A tyrosine sits on a helix of this universal stress protein from Pseudomonadota, with glutamates lined up beside it and a cluster of hydrophobic residues nearby. That surface was the target for a nanobody of 114 residues. Every structure and outcome here came from computational prediction, and binding was never measured.

Target sequence: MLILLVAVDGSAYSDRALGYAMARVANSREAVELRLLNVQLPLGGVNVKLFISAESQQEYSREQGLEVLAASRERLAQAGIACQHHIGVGDPGQVIADYARSTGCAEVIMGTQGRGALAGAVMGSVAQKVVNLSPVPVVLVK

Starting nanobody: QVQLVESGGGLVQAEGSLRLSCLVSGDVLIILLMGWYRQAPGKQREFVARISDSGKIKYADSVRGRFTISKDNSKKTLYLQMGSLQPEDTAVYYCRLIGLRIYWGQGTQVTVSS

A model of the two together, with the target as the first chain:
Amino acid sequence: MLILLVAVDGSAYSDRALGYAMARVANSREAVELRLLNVQLPLGGVNVKLFISAESQQEYSREQGLEVLAASRERLAQAGIACQHHIGVGDPGQVIADYARSTGCAEVIMGTQGRGALAGAVMGSVAQKVVNLSPVPVVLVK
Amino acid sequence: QVQLVESGGGLVQAEGSLRLSCLVSGDVLIILLMGWYRQAPGKQREFVARISDSGKIKYADSVRGRFTISKDNSKKTLYLQMGSLQPEDTAVYYCRLIGLRIYWGQGTQVTVSS
Repeated sequence: MLILLVAVDGSAYSDRALGYAMARVANSREAVELRLLNVQLPLGGVNVKLFISAESQQEYSREQGLEVLAASRERLAQAGIACQHHIGVGDPGQVIADYARSTGCAEVIMGTQGRGALAGAVMGSVAQKVVNLSPVPVVLVK
Repeated sequence: QVQLVESGGGLVQAEGSLRLSCLVSGDVLIILLMGWYRQAPGKQREFVARISDSGKIKYADSVRGRFTISKDNSKKTLYLQMGSLQPEDTAVYYCRLIGLRIYWGQGTQVTVSS
């Protein structure tokens, strides 16, 4: 069983990365499991985190992350591809690398850029950090 | 203390309409999300609709196009306008607020007869 981690942030870049992962599933001789990961930023923008319970923060982040993953999960379901999903909270590059380490995935698949893509940039800051931190091969998809 | 009180449930014939209300009382410091959930007998509680503080709305696929969530901040009230009701919509409907903690109302019964 080969596990491929796909980082999804709702951008066109991550959509193309998912498409690449789906092609890997279709063309693989071995069984492949896709795991979708979305990373949510902490509730720092609310600025009352000392008063917001851990349960409330976790549930809010889960629901926001599921919204981001909804189209990707539907796309996989329509293609008959089983997947697992996870919503992490924290710095995206760090969370992606940590999740790759803890799950024993074979590869991380992600876009070269994300929602905050900058004109003229070759590779986004999250992708740069994942390449630096990842314990496994990283496939960057344009 | 924060309390959520649902109202507006009842018995209605298929294809009918109901409007549920959820009154928020108490000192609500922060509201991140409000929403409606429902639980039919012998089933797990399921998502129906939610609205964020900024007004972003999401519906379950089973109710999209038939139900409308809205809120009135001046009255501290969340609404669910339910149209084209079917027997499978029969359930206890719960209001939920995610804020400093997660709050649930006691629920209001909606029964749709054929």

Residues are numbered sequentially along each chain, not by an antibody scheme. Each design was compared with the reference, the best binder up to that point, beginning with the starting nanobody.

## Design 1: Arg96 and Leu100

Glutamine in place of Arg96 and glycine in place of Leu100, both in the binder's CDR3, gave a large predicted loss. Arg96 had formed salt bridges with the target's Glu59 and Glu63, while Leu100 had rested against its Phe51 and Ile52. The mutations removed both charge and hydrophobic surface, and the binder could not be placed reliably.

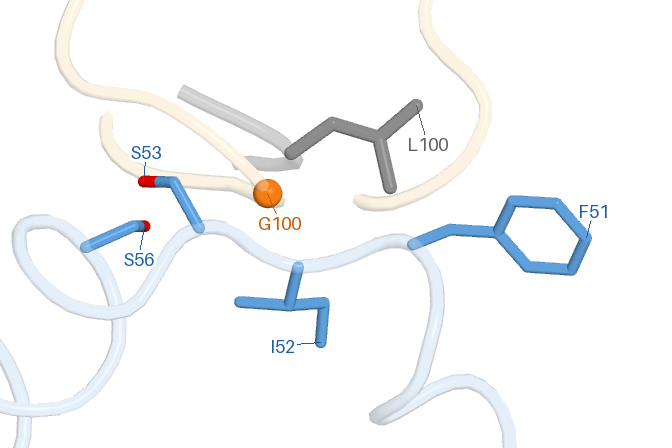
Glycine replacing Leu100, overlaid on the earlier pose near Phe51 and Ile52, with the old side chain gray, the new residue orange and the target blue. These views use one predicted model apiece and draw its polar contacts as dashes; only those that persist from model to model count as bonds in the text.

## Design 2: Leu33

With phenylalanine in place of Leu33 in CDR1, the modelled interaction got weaker. Leucine had lain against the target's Tyr60 and Glu63. The new pose was uncertain, but a rigid, nonpolar ring may fit poorly beside that glutamate.

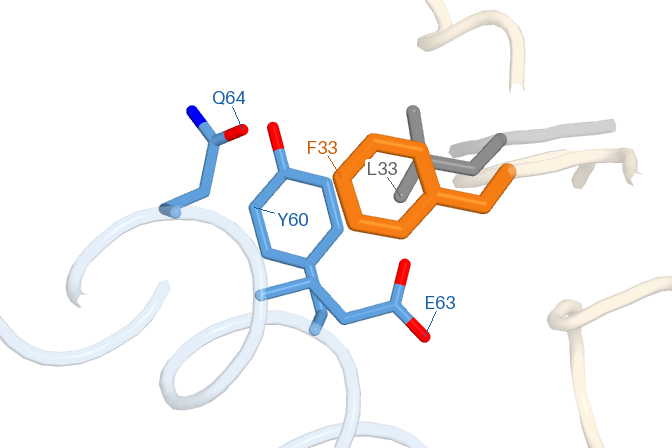
Phenylalanine replacing Leu33, near target Tyr60, Glu63 and Gln64.

## Design 3: Lys56, Arg96 and Leu100

Arginine in place of Lys56 in CDR2, threonine in place of Arg96 and phenylalanine in place of Leu100 made a far poorer predicted binder. No dependable pose emerged. Arginine could in principle preserve Lys56's salt bridge to the target's Glu67, but threonine could not replace Arg96's charge.

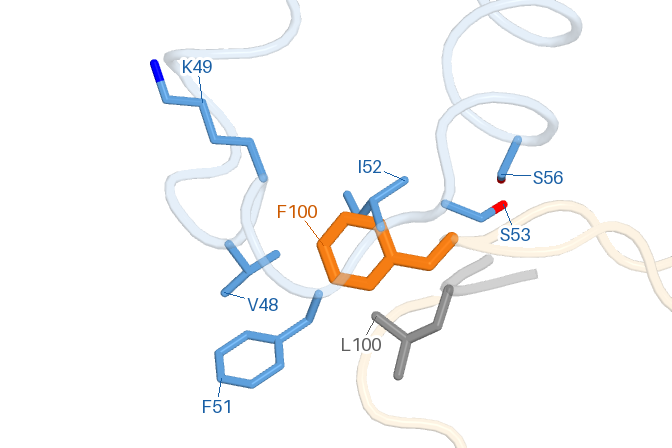
Phenylalanine replacing Leu100, overlaid on the earlier pose near target Phe51, Ile52 and Ser53.

## Design 4: Leu32, Gly99 and Leu100

This design put isoleucine in place of Leu32, phenylalanine in place of Gly99 and glycine in place of Leu100. The predicted loss was large, and the binding position unresolved. Leu32 had touched the target's Tyr60, and Gly99's backbone had hydrogen-bonded to its Ser56. A bulky ring may have crowded that close approach.

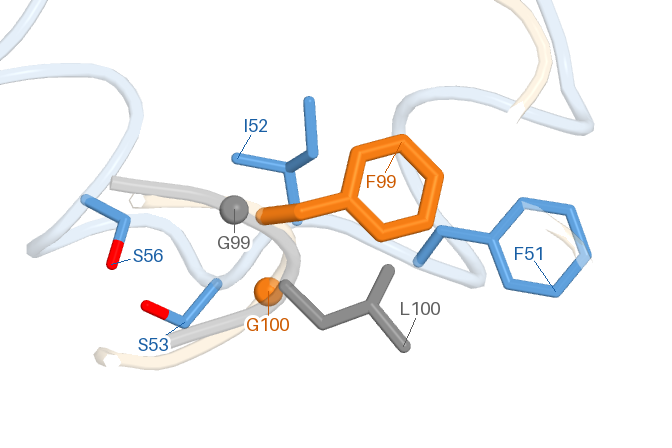
Phenylalanine replacing Gly99 and glycine replacing Leu100, near target Phe51, Ser53 and Ser56.

## Design 5: Ile30, Ile31 and Leu100

Leucine in place of Ile30, phenylalanine in place of Ile31 and asparagine in place of Leu100 brought a predicted gain and became the reference. Leu30 kept the target's Ile52 but lost Val48, and position 31 still made no lasting contact. Asn100 gave up hydrophobic packing while retaining backbone hydrogen bonds to the target's Ser53. The binder's Tyr37 lost its hydrogen bond to target Glu63. These contacts do not explain the gain.

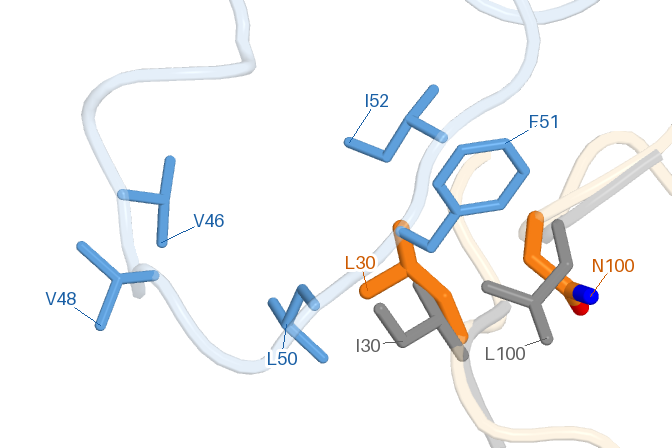
Asparagine replacing Leu100 and leucine replacing Ile30, near target Val48, Phe51 and Ile52.

## Design 6: Leu32 and Asp53

Phenylalanine in place of Leu32 and leucine in place of Asp53 left predicted binding about the same, so the reference stayed. The ring reached beyond the target's Tyr60 to Leu43 and Ile52, while the binder's Leu53 lost aspartate's faint contact with Tyr60. Position 32 apparently had room for a larger hydrophobic group.

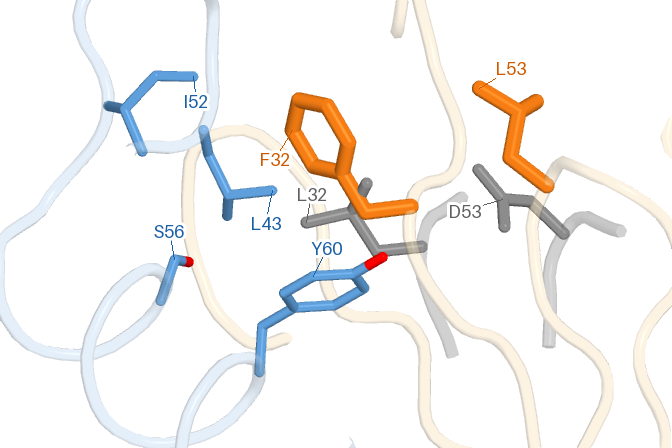
Phenylalanine replacing Leu32 and leucine replacing Asp53, near target Leu43, Ile52 and Tyr60.

## Design 7: Leu32, Arg96 and Arg101

Glycine in place of Leu32, leucine in place of Arg96 and proline in place of Arg101 weakened the modelled interaction. The binder adopted a different pose, with Pro101 against the target's Gly44 and Gly32 just grazing its Gln64. Position 32's packing against Tyr60 and position 96's salt bridges were gone, plausibly leaving too little to hold the original orientation.

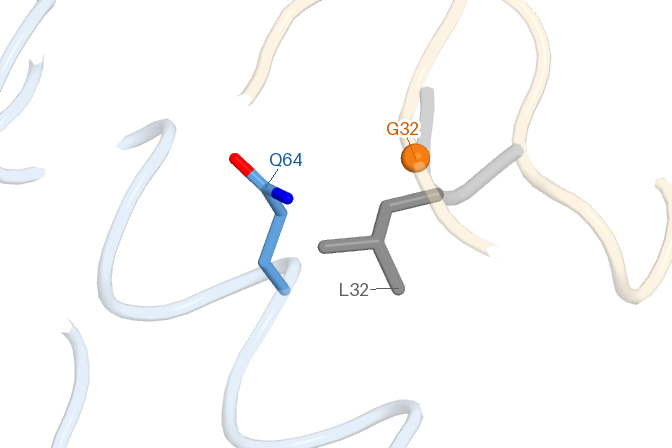
Glycine replacing Leu32 near target Gln64, with the old binder overlaid on the new pose.

## Design 8: Leu30, Leu33 and Arg50

Asparagine in place of Leu30, phenylalanine in place of Leu33 and asparagine in place of Arg50 produced a predicted loss, with the pose in doubt. Leu30 had touched the target's Ile52, and Arg50 had paired with its Glu63 and Glu67. Neutral, polar asparagine suits neither role, although Phe33 had already been unfavorable alone.

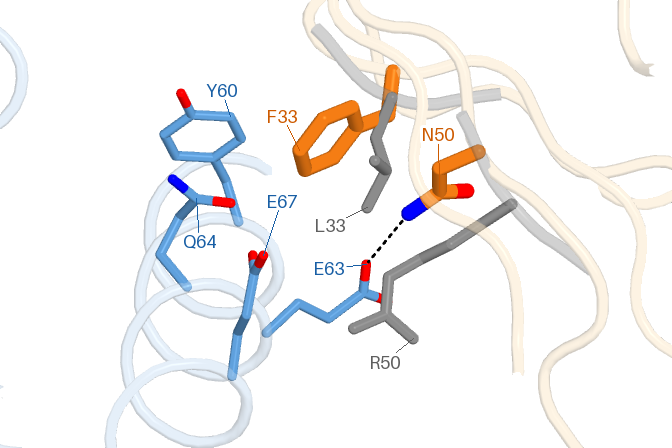
Phenylalanine replacing Leu33 and asparagine replacing Arg50, near target Tyr60, Glu63 and Glu67.

## Design 9: Arg50, Lys56 and Gly99

With tyrosine in place of Arg50, phenylalanine in place of Lys56 and leucine in place of Gly99, the modelled interaction got much weaker. No convincing complex formed. Uncharged rings could not supply the salt bridges to the target's Glu63 and Glu67, and leucine added bulk where the binder's backbone had met target Ser56.

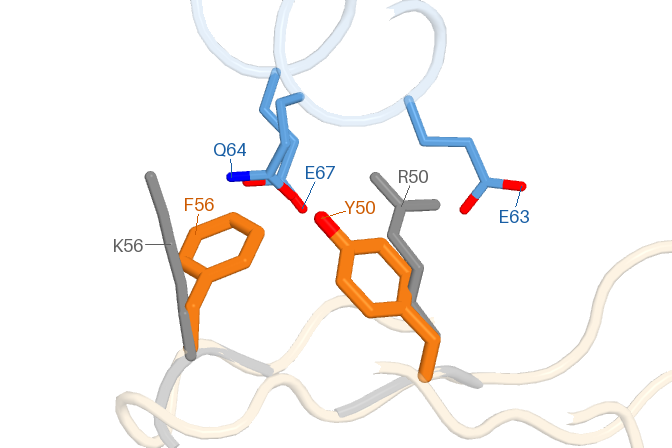
Tyrosine replacing Arg50 and phenylalanine replacing Lys56, overlaid on the earlier pose near target Glu63 and Glu67.

## Design 10: Leu32

Asparagine in place of Leu32 was enough for a large predicted loss. The binder, which had rested this leucine against the target's Tyr60, no longer had a well-defined position. The two side chains are similar in size, so the likely problem was a polar amide on a hydrophobic surface.

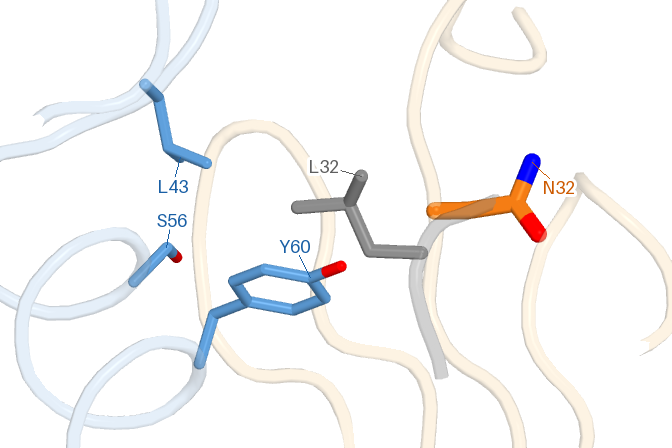
Asparagine replacing Leu32, near target Leu43, Ser56 and Tyr60.

## Design 11: Asp53, Arg96 and Ile102

Tyrosine in place of Asp53, tryptophan in place of Arg96 and asparagine in place of Ile102 yielded a much poorer predicted binder, without a trustworthy pose. Asp53 had made little contact, but Ile102 had lain along the target's Glu55, Ser56 and Glu59. Losing that nonpolar side chain and Arg96's charge probably undermined CDR3's hold on the helix.

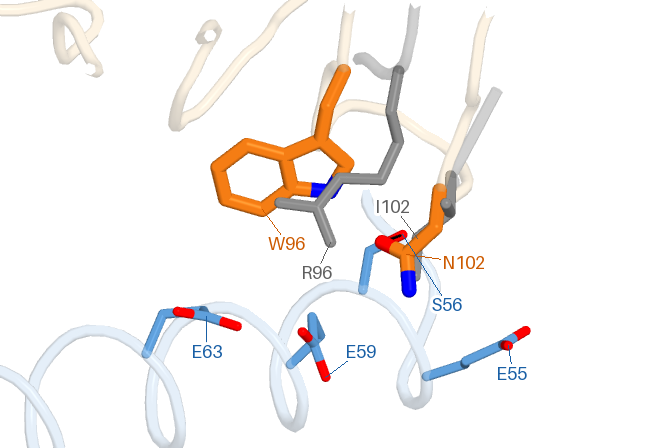
Asparagine replacing Ile102 and tryptophan replacing Arg96, near target Glu55, Ser56, Glu59 and Glu63.

## Design 12: Asp53 and Ile98

Tryptophan in place of Asp53 and leucine in place of Ile98 strengthened the modelled interaction, and both were carried forward. Trp53 had no persistent target contact, and Leu98 kept the target's Glu59 and Tyr60 but lost Ser56. Elsewhere, the binder's Leu30 reached target Asn47 and Phe51, and its Leu32 reached Ile52, while some contact with Glu63 and Ser53 faded. Closer CDR1 packing may account for the gain.

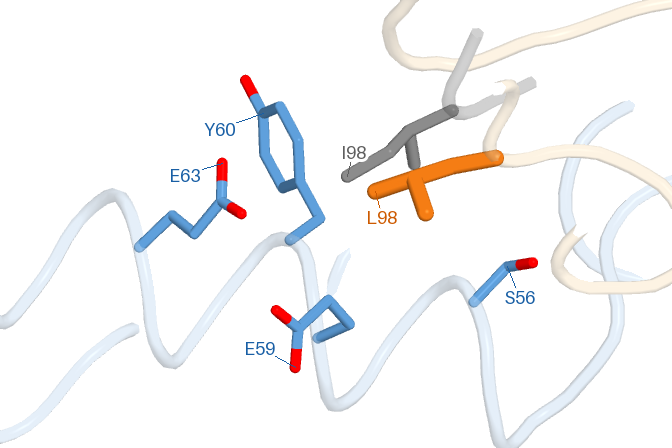
Leucine replacing Ile98, near target Ser56, Glu59 and Tyr60.

## Design 13: Leu29, Ser54 and Arg101

Proline in place of Leu29, aspartate in place of Ser54 and lysine in place of Arg101 made a better predicted binder, the next reference. Little changed locally: position 29 still touched the target's Phe51, position 54 stayed clear, and position 101 kept its backbone hydrogen bond to target Ser56. However, the binder's Trp53 now packed against and hydrogen-bonded to target Tyr60, and its Lys58 formed a salt bridge with Glu67. The benefit may have been indirect.

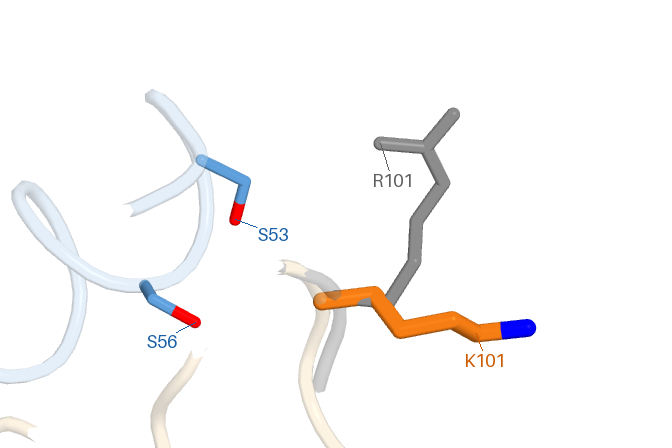
Lysine replacing Arg101, near target Ser53 and Ser56.

## Design 14: Phe31 and Arg96

A predicted loss followed from asparagine in place of Phe31 and lysine in place of Arg96. Lysine preserved the salt bridges to the target's Glu59 and Glu63, while position 31 lost a marginal contact with Ile52. Despite new contacts around target Tyr60 and Glu63, the binder's Leu30 came away from Asn47, Phe51 and Ile52. That separation may explain the loss, though either mutation could have caused it.

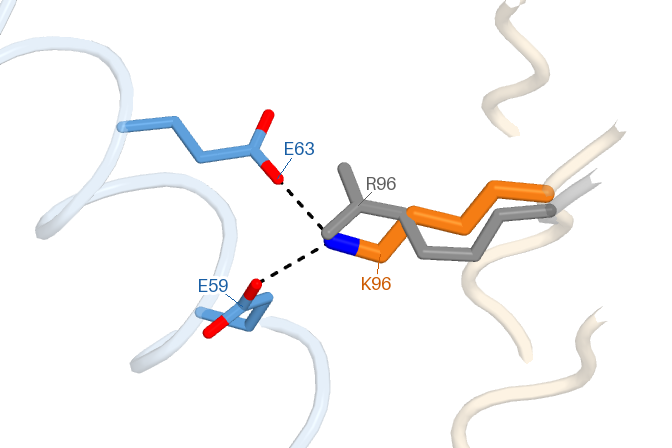
Lysine replacing Arg96, near target Glu59 and Glu63.

## Design 15: Gly99 and Asn100

Leucine in place of Gly99 and aspartate in place of Asn100 caused a large predicted loss. Both positions kept their backbone hydrogen bonds, and Leu99 even added contact with the target's Phe51. But the binder's Leu30 lost target Ile52, and its Leu32 lost Gln57. Added bulk or negative charge beside an acidic helix may have hurt, though the contacts hardly explain so large a drop.

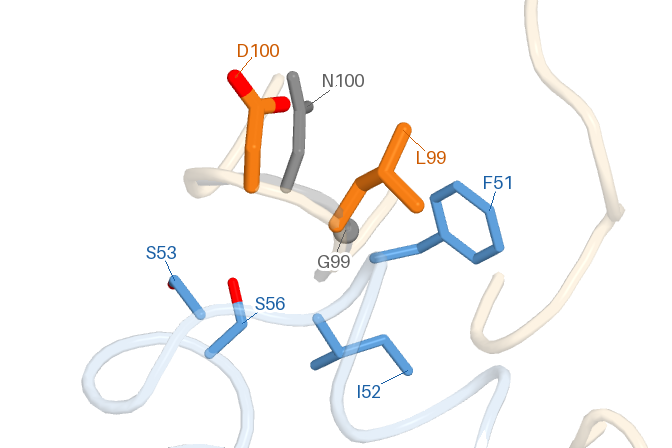
Leucine replacing Gly99 and aspartate replacing Asn100, near target Phe51, Ser53 and Ser56.

## Design 16: Leu30, Leu32 and Asn100

Tryptophan in place of Leu30, methionine in place of Leu32 and glycine in place of Asn100 made no clear predicted difference and were not kept. Trp30 added the target's Val48, Met32 kept its hydrophobic partners but lost Gln57, and the binder's Trp53 lost its hydrogen bond to Tyr60. Gly100 still bonded backbone to backbone with target Phe51, suggesting that this position needed no side chain here.

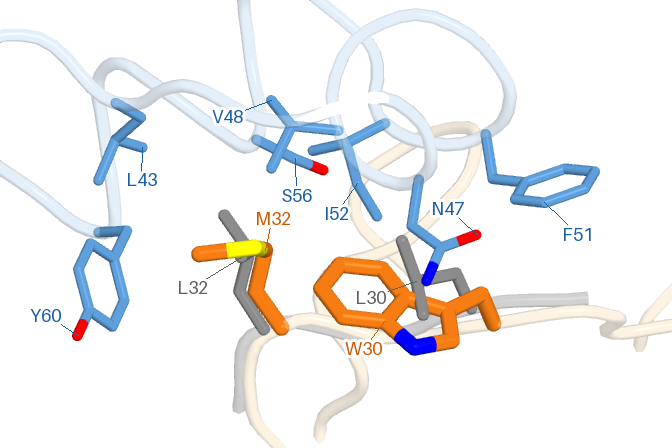
Methionine replacing Leu32 and tryptophan replacing Leu30, near target Leu43, Val48, Phe51, Ile52 and Tyr60.

## Design 17: Leu33

With arginine in place of Leu33, the modelled interaction got stronger, and this design became the reference. Arginine kept leucine's contact with the target's Tyr60 and added a salt bridge to Glu63 and a hydrogen bond to Gln64, although the binder's Lys58 lost its salt bridge to Glu67. A flexible stem with a charged tip seems to suit this mixed surface in a way phenylalanine did not.

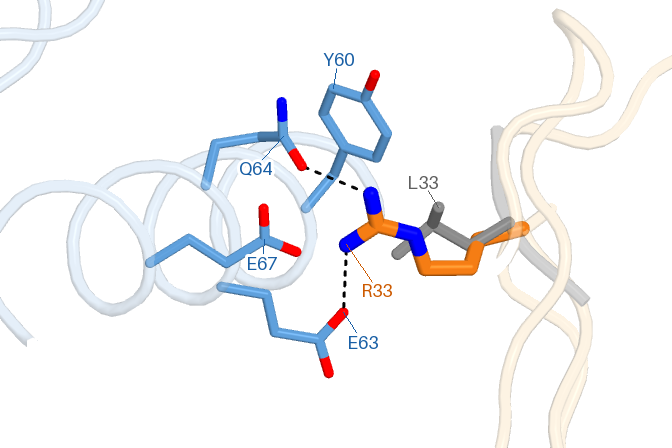
Arginine replacing Leu33, near target Tyr60, Glu63 and Gln64.

## Design 18: Leu98, Gly99 and Ile102

Asparagine in place of Leu98, proline in place of Gly99 and threonine in place of Ile102 gave a far poorer predicted binder that could not be positioned with confidence. Leu98 and Ile102 had covered the target's helix around Ser56 and Glu59, so polar replacements probably weakened that packing. Proline also restricts the backbone and lacks an amide hydrogen, right where Gly99 had bonded to target Ser53 and Ser56.

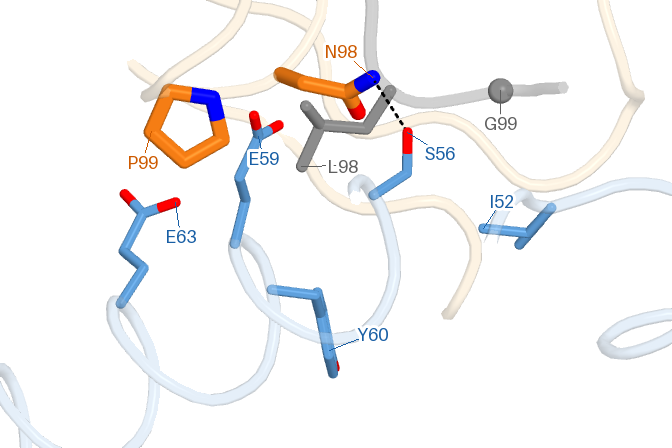
Asparagine replacing Leu98 and proline replacing Gly99, near target Ser56, Glu59 and Tyr60.

## What the predictions favor

Design 17 was the best overall, a far better predicted binder than the starting nanobody, with a confidently modelled interface.

Final nanobody: QVQLVESGGGLVQAEGSLRLSCLVSGDVPLFLRMGWYRQAPGKQREFVARISWDGKIKYADSVRGRFTISKDNSKKTLYLQMGSLQPEDTAVYYCRLLGNKIYWGQGTQVTVSS

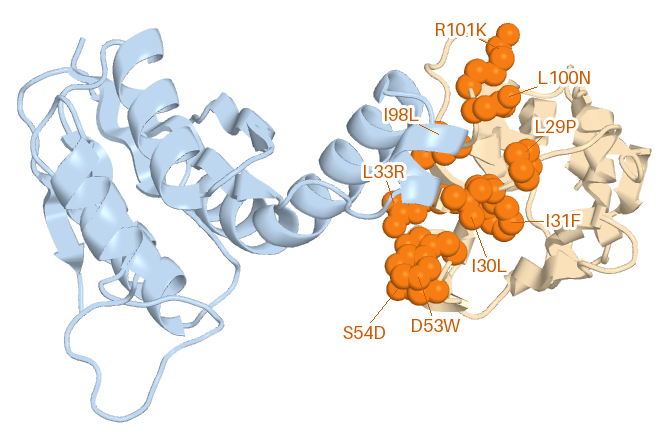
The final complex, with the target pale blue, the binder pale orange and side chains that differ from the start as orange spheres.

The predictions favored hydrophobic side chains at binder positions 30 and 32, covering the target's Leu43, Phe51, Ile52 and Tyr60, with some freedom in size. Trp53 also met Tyr60, while Leu98 and Ile102 lay along the helix. Facing the target's Glu59, Glu63 and Glu67, they favored positive charge, supplied by the binder's Arg33, Arg50 and Arg96. Only Arg33's benefit was shown in isolation. Binder positions 99 to 101 engaged target Phe51, Ser53 and Ser56 through backbone hydrogen bonds.

The clearest choices to avoid were asparagine at binder position 32 and phenylalanine at 33. Every design that replaced Arg96 or Gly99 also brought a predicted loss, always alongside other mutations, so keeping both is the cautious choice.